# Fitting a minibinder to a mixed nonpolar and charged surface

The target, a HEAT domain containing protein from Sporomusaceae, presents a site where leucine, phenylalanine, proline and methionine lie beside arginines and acidic residues. A binder has to cover the nonpolar surface while leaving the charged groups either solvated or suitably paired. Here the candidate is a helical minibinder of 81 residues. All structures and binding effects are computed estimates, untested by experiment.

Target sequence: MLIPWEIVAEDSEEARNLVEKLLEVAASDPLILSEIMRGVLHEDPCIKMQAASMVEKVTRVRPLFLTPYRRVLLNEFSKINQPGVRRQVAVLYGRIMWDEWEMKQVVVLLSQWIETQEDEESVKNSIESLHKLAMQKEWILPKFRECLVKTIEHGNPGISSLANEILHLL

Starting binder sequence: SEEEEEEESEEVKRDILFVLEYIKKETNDDEIYELAEELMELIREKDLSLKELRKIFNDLILAPPEEIKKVIKRHVKFLKQ

The predicted pose of the binder on its target:
């Protein structure tokens, strides 16, 4: 089944209604999620952004649906620089289990995204995902603390405040 | 090919083990934890076909949270036969 991305990517009531129906079906049909994942790699920035939002929403309730897509997350989604897409993709890295080798790559990626600080929400979401990973693997904690310290020092006020709060809870 | 099917079987097996590890980490139910560990051990020990592995994987990821215990228990029981 092909998703009518021309409609889905619009800022319209028709688009919102279709998205809602697709999200319901995708929560019980991994093939629909597979089609949405392809939209994240679409050439159209509006489609990419809507698809990334939809992936985030489905995997919020069905995080295990991401399990077959670890390579796509590492090798394809990691290269998307569009802020609206990165905001959503950053959340996904904290939702699933990674093997040791994969985890090292994810930690590097999220650390880099935190340090660029171009988009506040992308940075906050990257911090939250790296935090979840650090709670899973103790060896990540020193790198996570380093990222938080740098964030406090470089400091957009909202991001610096978040980083400081997390650092004092570690 | 036989090599492609074997490689795909190992990939699906790896995915199942990741799913079960996630379930163990998220659950507060000791029975679910123990069943998930038991299923992981059975999957490592048994020589399962790609078709059998795909069924286990799909059942696990499609199960609603309230049914996950039954799903795991069913597969453990079947593999112990």
């Amino acid at each position: 089944m092909l998703i009518p991305w021309e409609i889905v990517a619009e800022d319209s009531e028709e688009a919102r209604n279709l998205v809602e129906k697709l999200l319901e079906v995708a929560a019980s049909d991994p093939l629909i999620l597979s089609e949405i994942m392809r939209g994240v790699l679409h050439e159209d920035p509006c489609i990419k952004m809507q698809a990334a939002s939809m992936v985030e929403k489905v995997t919020r309730v069905r995080p295990l649906f991401l399990t077959p897509y670890r390579r796509v997350l590492l090798n394809e989604f990691s290269k998307i620089n569009q802020p609206g897409v990165r905001r959503q993709v950053a959340v996904l890295y904290g939702r699933i289990m990674w093997d040791e080798w994969e985890m090292k790559q994810v930690v590097v990626l999220l650390s880099q995204w935190i340090e660029t600080q171009e988009d506040e929400e992308s940075v906050k979401n990257s911090i939250e995902s790296l935090h979840k990973l650090a709670m899973q693997k103790e060896w990540i904690l020193p790198k996570f603390r380093e990222c938080l310290v740098k964030t406090i020092e470089h400091g957009n006020p909202g991001i610096s405040s978040l980083a400081n709060e997390i650092l004092h809870l570690l | 090919s036989e090599e492609e099917e074997e490689e795909e079987s190992e990939e699906v097996k790896r995915d199942i083990l990741f799913v079960l590890e996630y379930i163990k980490k998220e659950t507060n139910d000791d029975e679910i934890y123990e069943l998930a560990e038991e299923l992981m051990e059975l999957i490592r020990e048994k020589d399962l076909s790609l078709k059998e592995l795909r069924k286990i994987f799909n059942d696990l990821i499609l199960a609603p949270p309230e049914e996950i215990k039954k799903v795991i228990k069913r597969h453990v029981k079947f593999l112990k036969q």

In the starting model, binder helix 1 runs past target L64, T67, R70 and M97, while helix 3 meets target P30, R62, F65 and P68. Each variant is built from and compared with the working design, the best found so far. All replacements are in the binder.

## 1. I61V

The I61V variant is predicted to bind about as strongly as the starting design. On helix 3, I61 rests against target F65 and makes a backbone hydrogen bond to target R62. Valine loses that bond but keeps F65 and adds target L64, changes that may roughly cancel. Isoleucine stays.

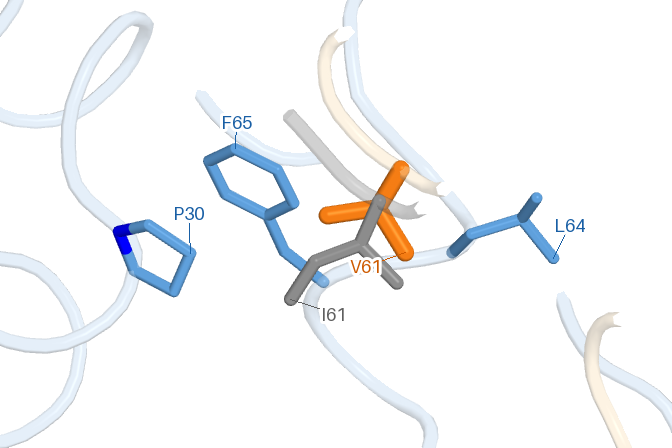
I61V beside target P30, L64 and F65, with the old side chain gray, the new one orange and target residues blue. In every panel, a dashed line is a polar contact in that particular model; only those that persist from model to model count as bonds in the text.

## 2. D15N

With D15N, the modelled hold on the target tightens. On helix 1, aspartate touches target T67 and forms a salt bridge with target R70. Asparagine keeps the T67 contact and hydrogen bonds to R70 instead. A neutral amide may satisfy the arginine at a lower cost in desolvation. D15N enters the working design.

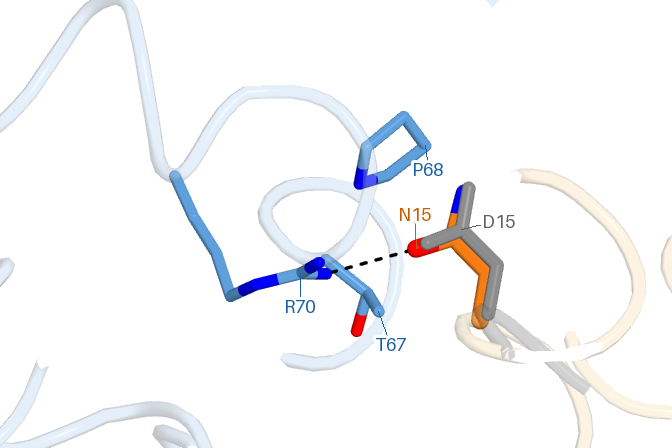
D15N beside target T67, P68 and R70.

## 3. E21V

After E21V, predicted affinity decreases. On helix 1, E21 lies against target M97, which the shorter valine scarcely reaches, and binder K25 loses contact with target Q136. The length of glutamate may matter here, as may valine's poorer fit in helices. E21 is retained.

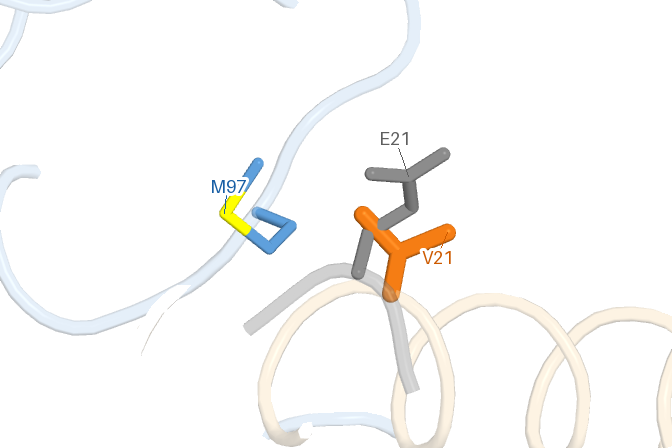
E21V beside target M97.

## 4. L62M

With L62M, the binder is computed to hold the target more firmly. On helix 3, leucine contacts target P30 and F65. Methionine keeps both and reaches target S28, and binder residues 61 and 62 each gain a backbone hydrogen bond to target R62. The longer, flexible side chain may let this segment settle more closely. The working design becomes D15N+L62M.

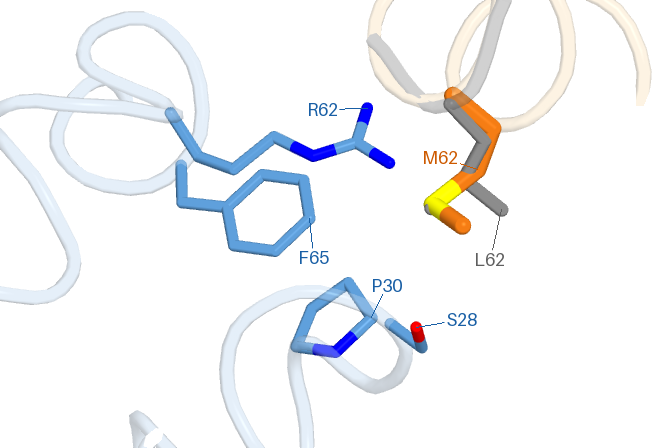
L62M beside target S28, P30, R62 and F65.

## 5. I61M

I61M is expected to lower affinity sharply. Isoleucine fits against target L64 and F65 and makes the backbone bond to target R62. The variant cannot be placed reliably on the target, so its contacts offer no explanation. It is set aside.

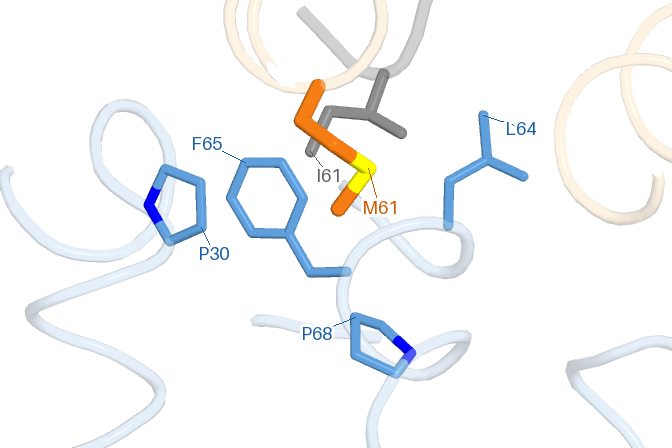
I61M beside target P30, L64, F65 and P68.

## 6. F18H

Once F18H is introduced, the predicted interaction weakens. On helix 1, phenylalanine spans target R70, M97, W98 and D99, whereas histidine keeps only R70 and W98. The backbone bond from binder I61 to target R62 also disappears. A smaller, more polar ring probably covers this patch less well, and F18 stays.

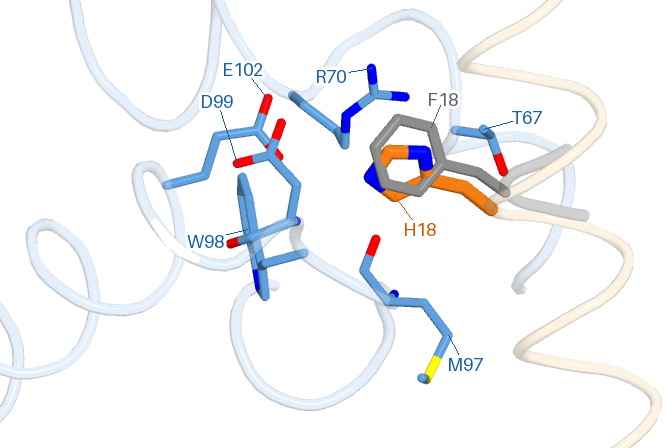
F18H beside target T67, R70, M97, W98, D99 and E102.

## 7. N15F

The N15F variant is predicted to be a far weaker binder, and its bound arrangement is uncertain. Asparagine touches target T67 and hydrogen bonds to target R70. A phenyl ring cannot make that bond and may also be too bulky. The replacement is dropped.

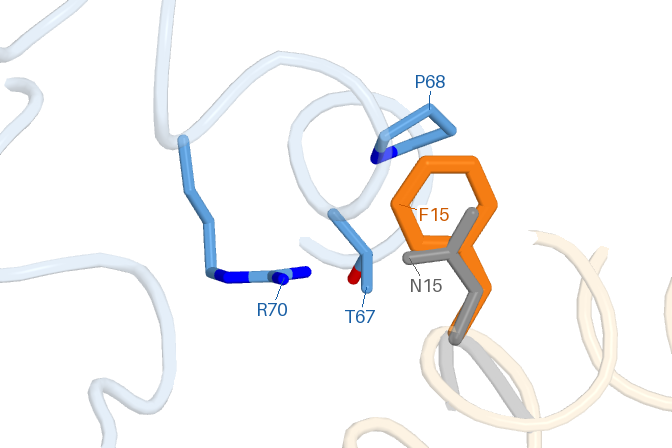
N15F laid onto the working design's pose, beside target T67, P68 and R70.

## 8. N15G

With N15G, the modelled hold loosens greatly, and no dependable complex emerges. Glycine has no side chain to offer target T67 or R70, and it tends to destabilize helices. Either effect could contribute. N15 remains.

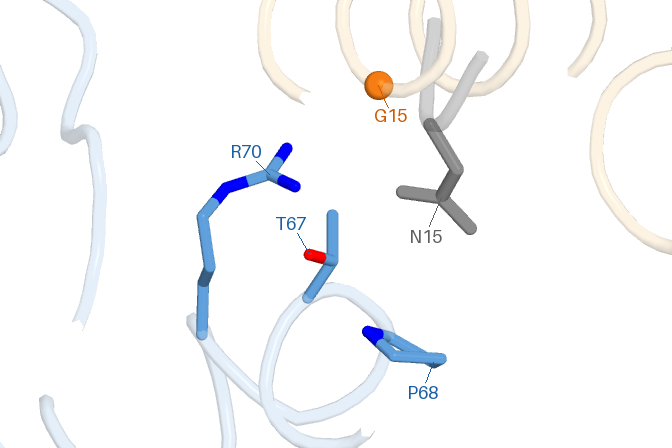
N15G beside target T67, P68 and R70.

## 9. N15I

Following N15I, predicted affinity falls steeply, again without a trustworthy binding geometry. Isoleucine is closer to asparagine in size but cannot hydrogen bond to target R70 through its side chain, which suggests that polarity matters here. The working design is unchanged.

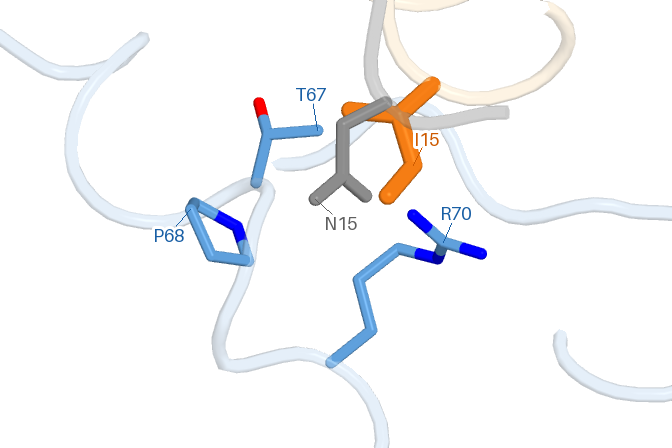
N15I beside target T67, P68 and R70.

## 10. F18Y

With F18Y, the binder is computed to hold the target much less firmly. Tyrosine keeps target R70 and D99 and gains a hydrogen bond to D99, but gives up phenylalanine's contacts with target M97 and W98. The new bond apparently fails to repay the lost nonpolar packing. Tyrosine is not adopted.

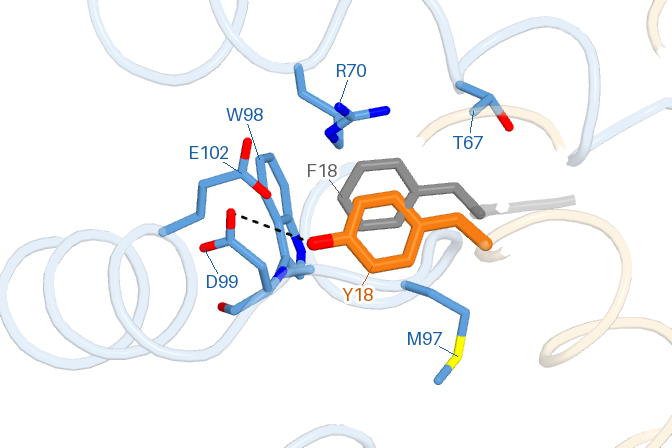
F18Y beside target T67, R70, M97, W98, D99 and E102.

## 11. V19I

V19I is expected to lower affinity greatly. Both side chains reach target L64 and T67 from helix 1, so the local contacts do not explain the loss. Farther away, binder M62 separates from target S28 and F65, suggesting that one extra carbon may shift how the binder sits. V19 stays.

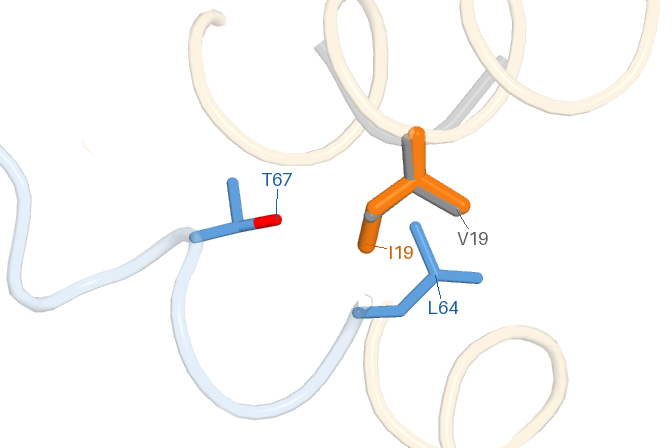
V19I beside target L64 and T67.

## 12. V19W

Once V19W is introduced, the predicted interaction weakens severely, and the binder has no well-defined placement. The space that valine fills against target L64 and T67 is probably too small for an indole ring. The variant is discarded.

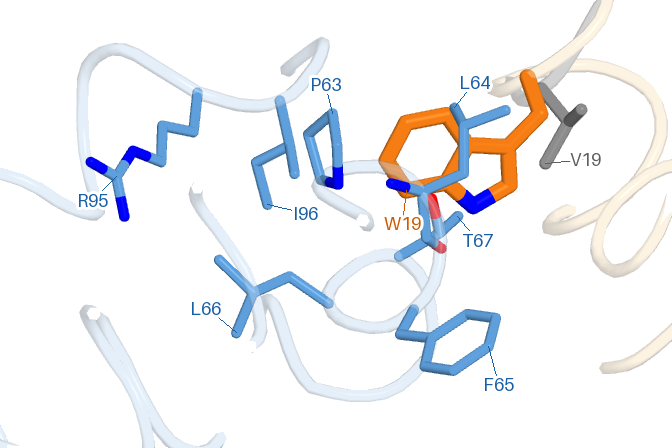
V19W laid onto the working design's pose, beside target P63, L64, F65, L66, T67, R95 and I96.

## 13. F18L

The F18L variant is predicted to be a far stronger binder. Leucine keeps phenylalanine's contacts with target R70, M97 and W98 but no longer touches target D99. It may cover the nonpolar patch while leaving that carboxylate free to interact with water. Histidine also releases D99, but it loses M97, as does tyrosine. The working design becomes D15N+F18L+L62M.

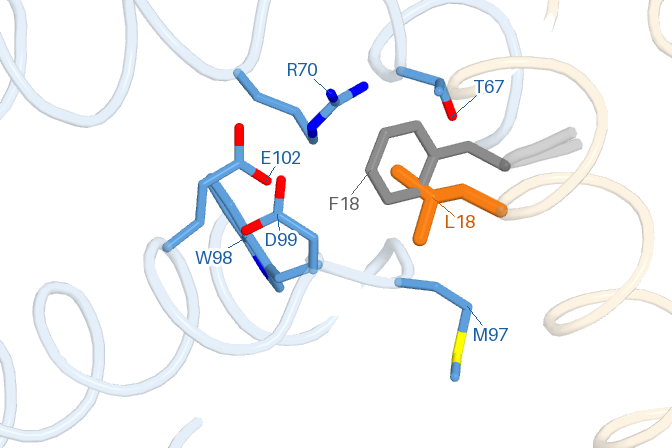
F18L beside target T67, R70, M97, W98, D99 and E102.

## 14. K70D

With K70D, the modelled hold is essentially unchanged. Binder position 70 lies on helix 4, where neither lysine nor aspartate makes lasting contact with the target. This probably explains why the charge reversal is tolerated. Lysine is kept.

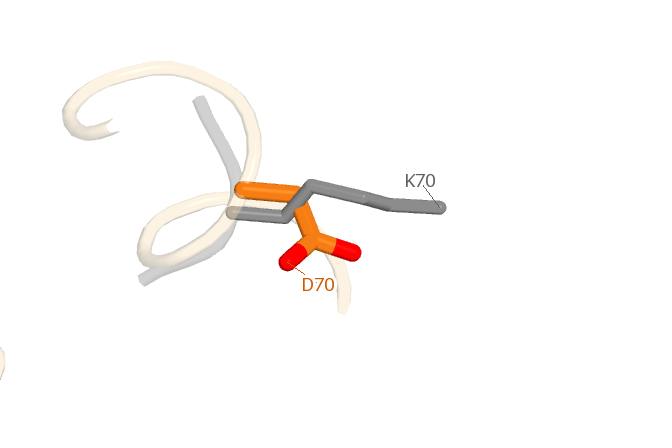
K70D, with no target residue near enough to be drawn.

## 15. I61V

When I61V is applied to the current working design, predicted affinity stays about level. Valine preserves the contacts with target L64 and F65 and loses the backbone bond to target R62, while binder L18 gains target T67. A smaller branched side chain seems adequate, but I61 is retained.

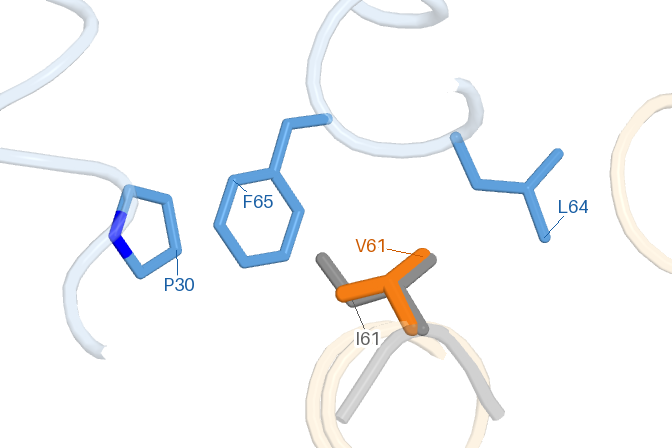
I61V beside target P30, L64 and F65.

## 16. I61M

With I61M in this background, the binder is computed to hold the target less firmly. Methionine reproduces isoleucine's contacts with target R62, L64 and F65, but binder M62 loses F65. The longer side chain may interfere with its neighbor, and it is not carried forward.

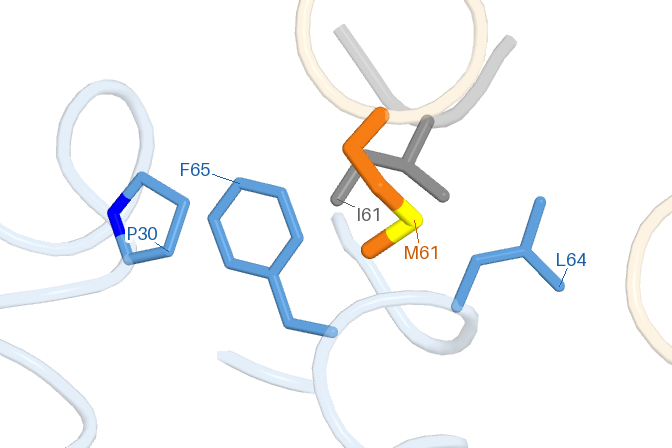
I61M beside target P30, L64 and F65.

## 17. N15T

N15T is expected to lower affinity. Threonine keeps the contact with target T67 and the hydrogen bond to target R70, and even adds target P68, so the contacts leave the decline unexplained. Its polar group may be why it fares less poorly than phenylalanine, glycine or isoleucine, although those were tried in an earlier background. N15 stays.

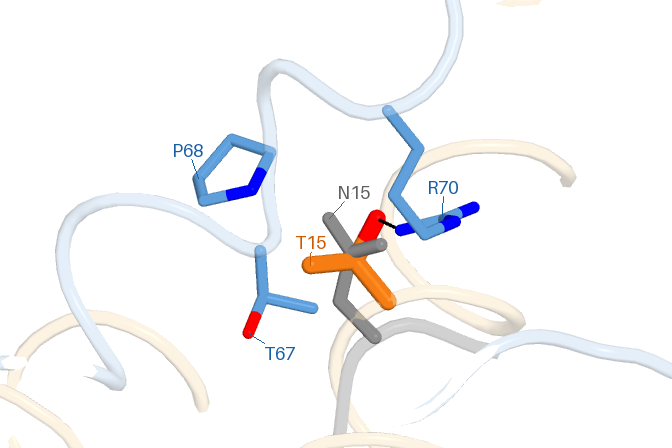
N15T beside target T67, P68 and R70.

## 18. Y22V

Once Y22V is introduced, the predicted interaction weakens. From helix 1, tyrosine spans target P63, L64 and M97. Valine no longer reaches P63, and binder K25 loses target M97. The broad ring probably covers this surface more fully, and Y22 is kept.

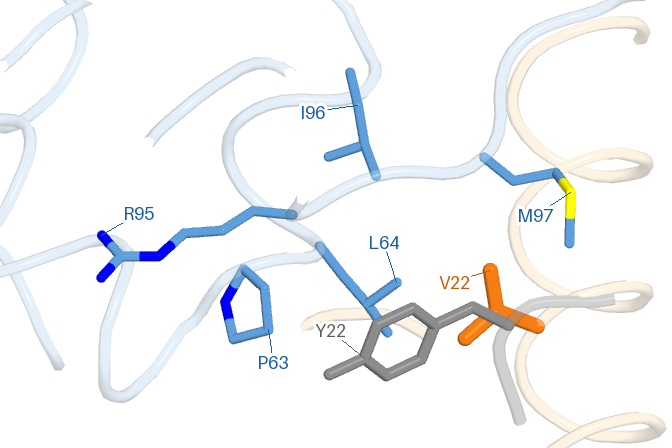
Y22V beside target P63, L64, R95, I96 and M97.

## The resulting design and the preferences of the site

The best design overall is D15N+F18L+L62M. It is predicted to bind far better than the starting design, and its interface is modelled with confidence.

Final binder sequence: SEEEEEEESEEVKRNILLVLEYIKKETNDDEIYELAEELMELIREKDLSLKELRKIFNDLIMAPPEEIKKVIKRHVKFLKQ

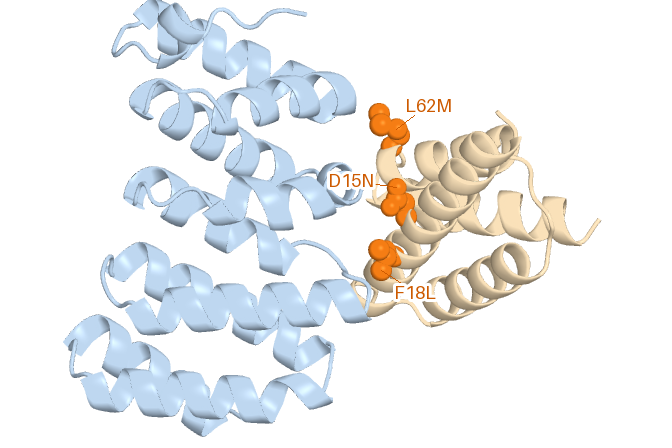
The final complex, with the target pale blue, the binder pale orange and the side chains changed by D15N+F18L+L62M as orange spheres.

On binder helix 1, the predictions favor a neutral amide at position 15 to hydrogen bond with target R70, and leucine at 18 to cover target M97 and W98. They favor a compact valine at 19 against target L64 and T67, and side chains with reach at 21 and 22, where glutamate and tyrosine meet target M97 and tyrosine extends to target P63.

On helix 3, they favor a β-branched isoleucine or valine at 61 against target L64 and F65, and methionine at 62 against target P30 and F65, with backbone hydrogen bonding to target R62. Binder F57 and K25 also touch the target, at P68 and M97 respectively, but their preferences are untested.

The predictions argue against glycine or nonpolar side chains at binder position 15, polar rings at 18, added bulk at 19, shortening to valine at 21 or 22, and methionine at 61. They also caution against trading nonpolar coverage of target M97 and W98 for an extra hydrogen bond.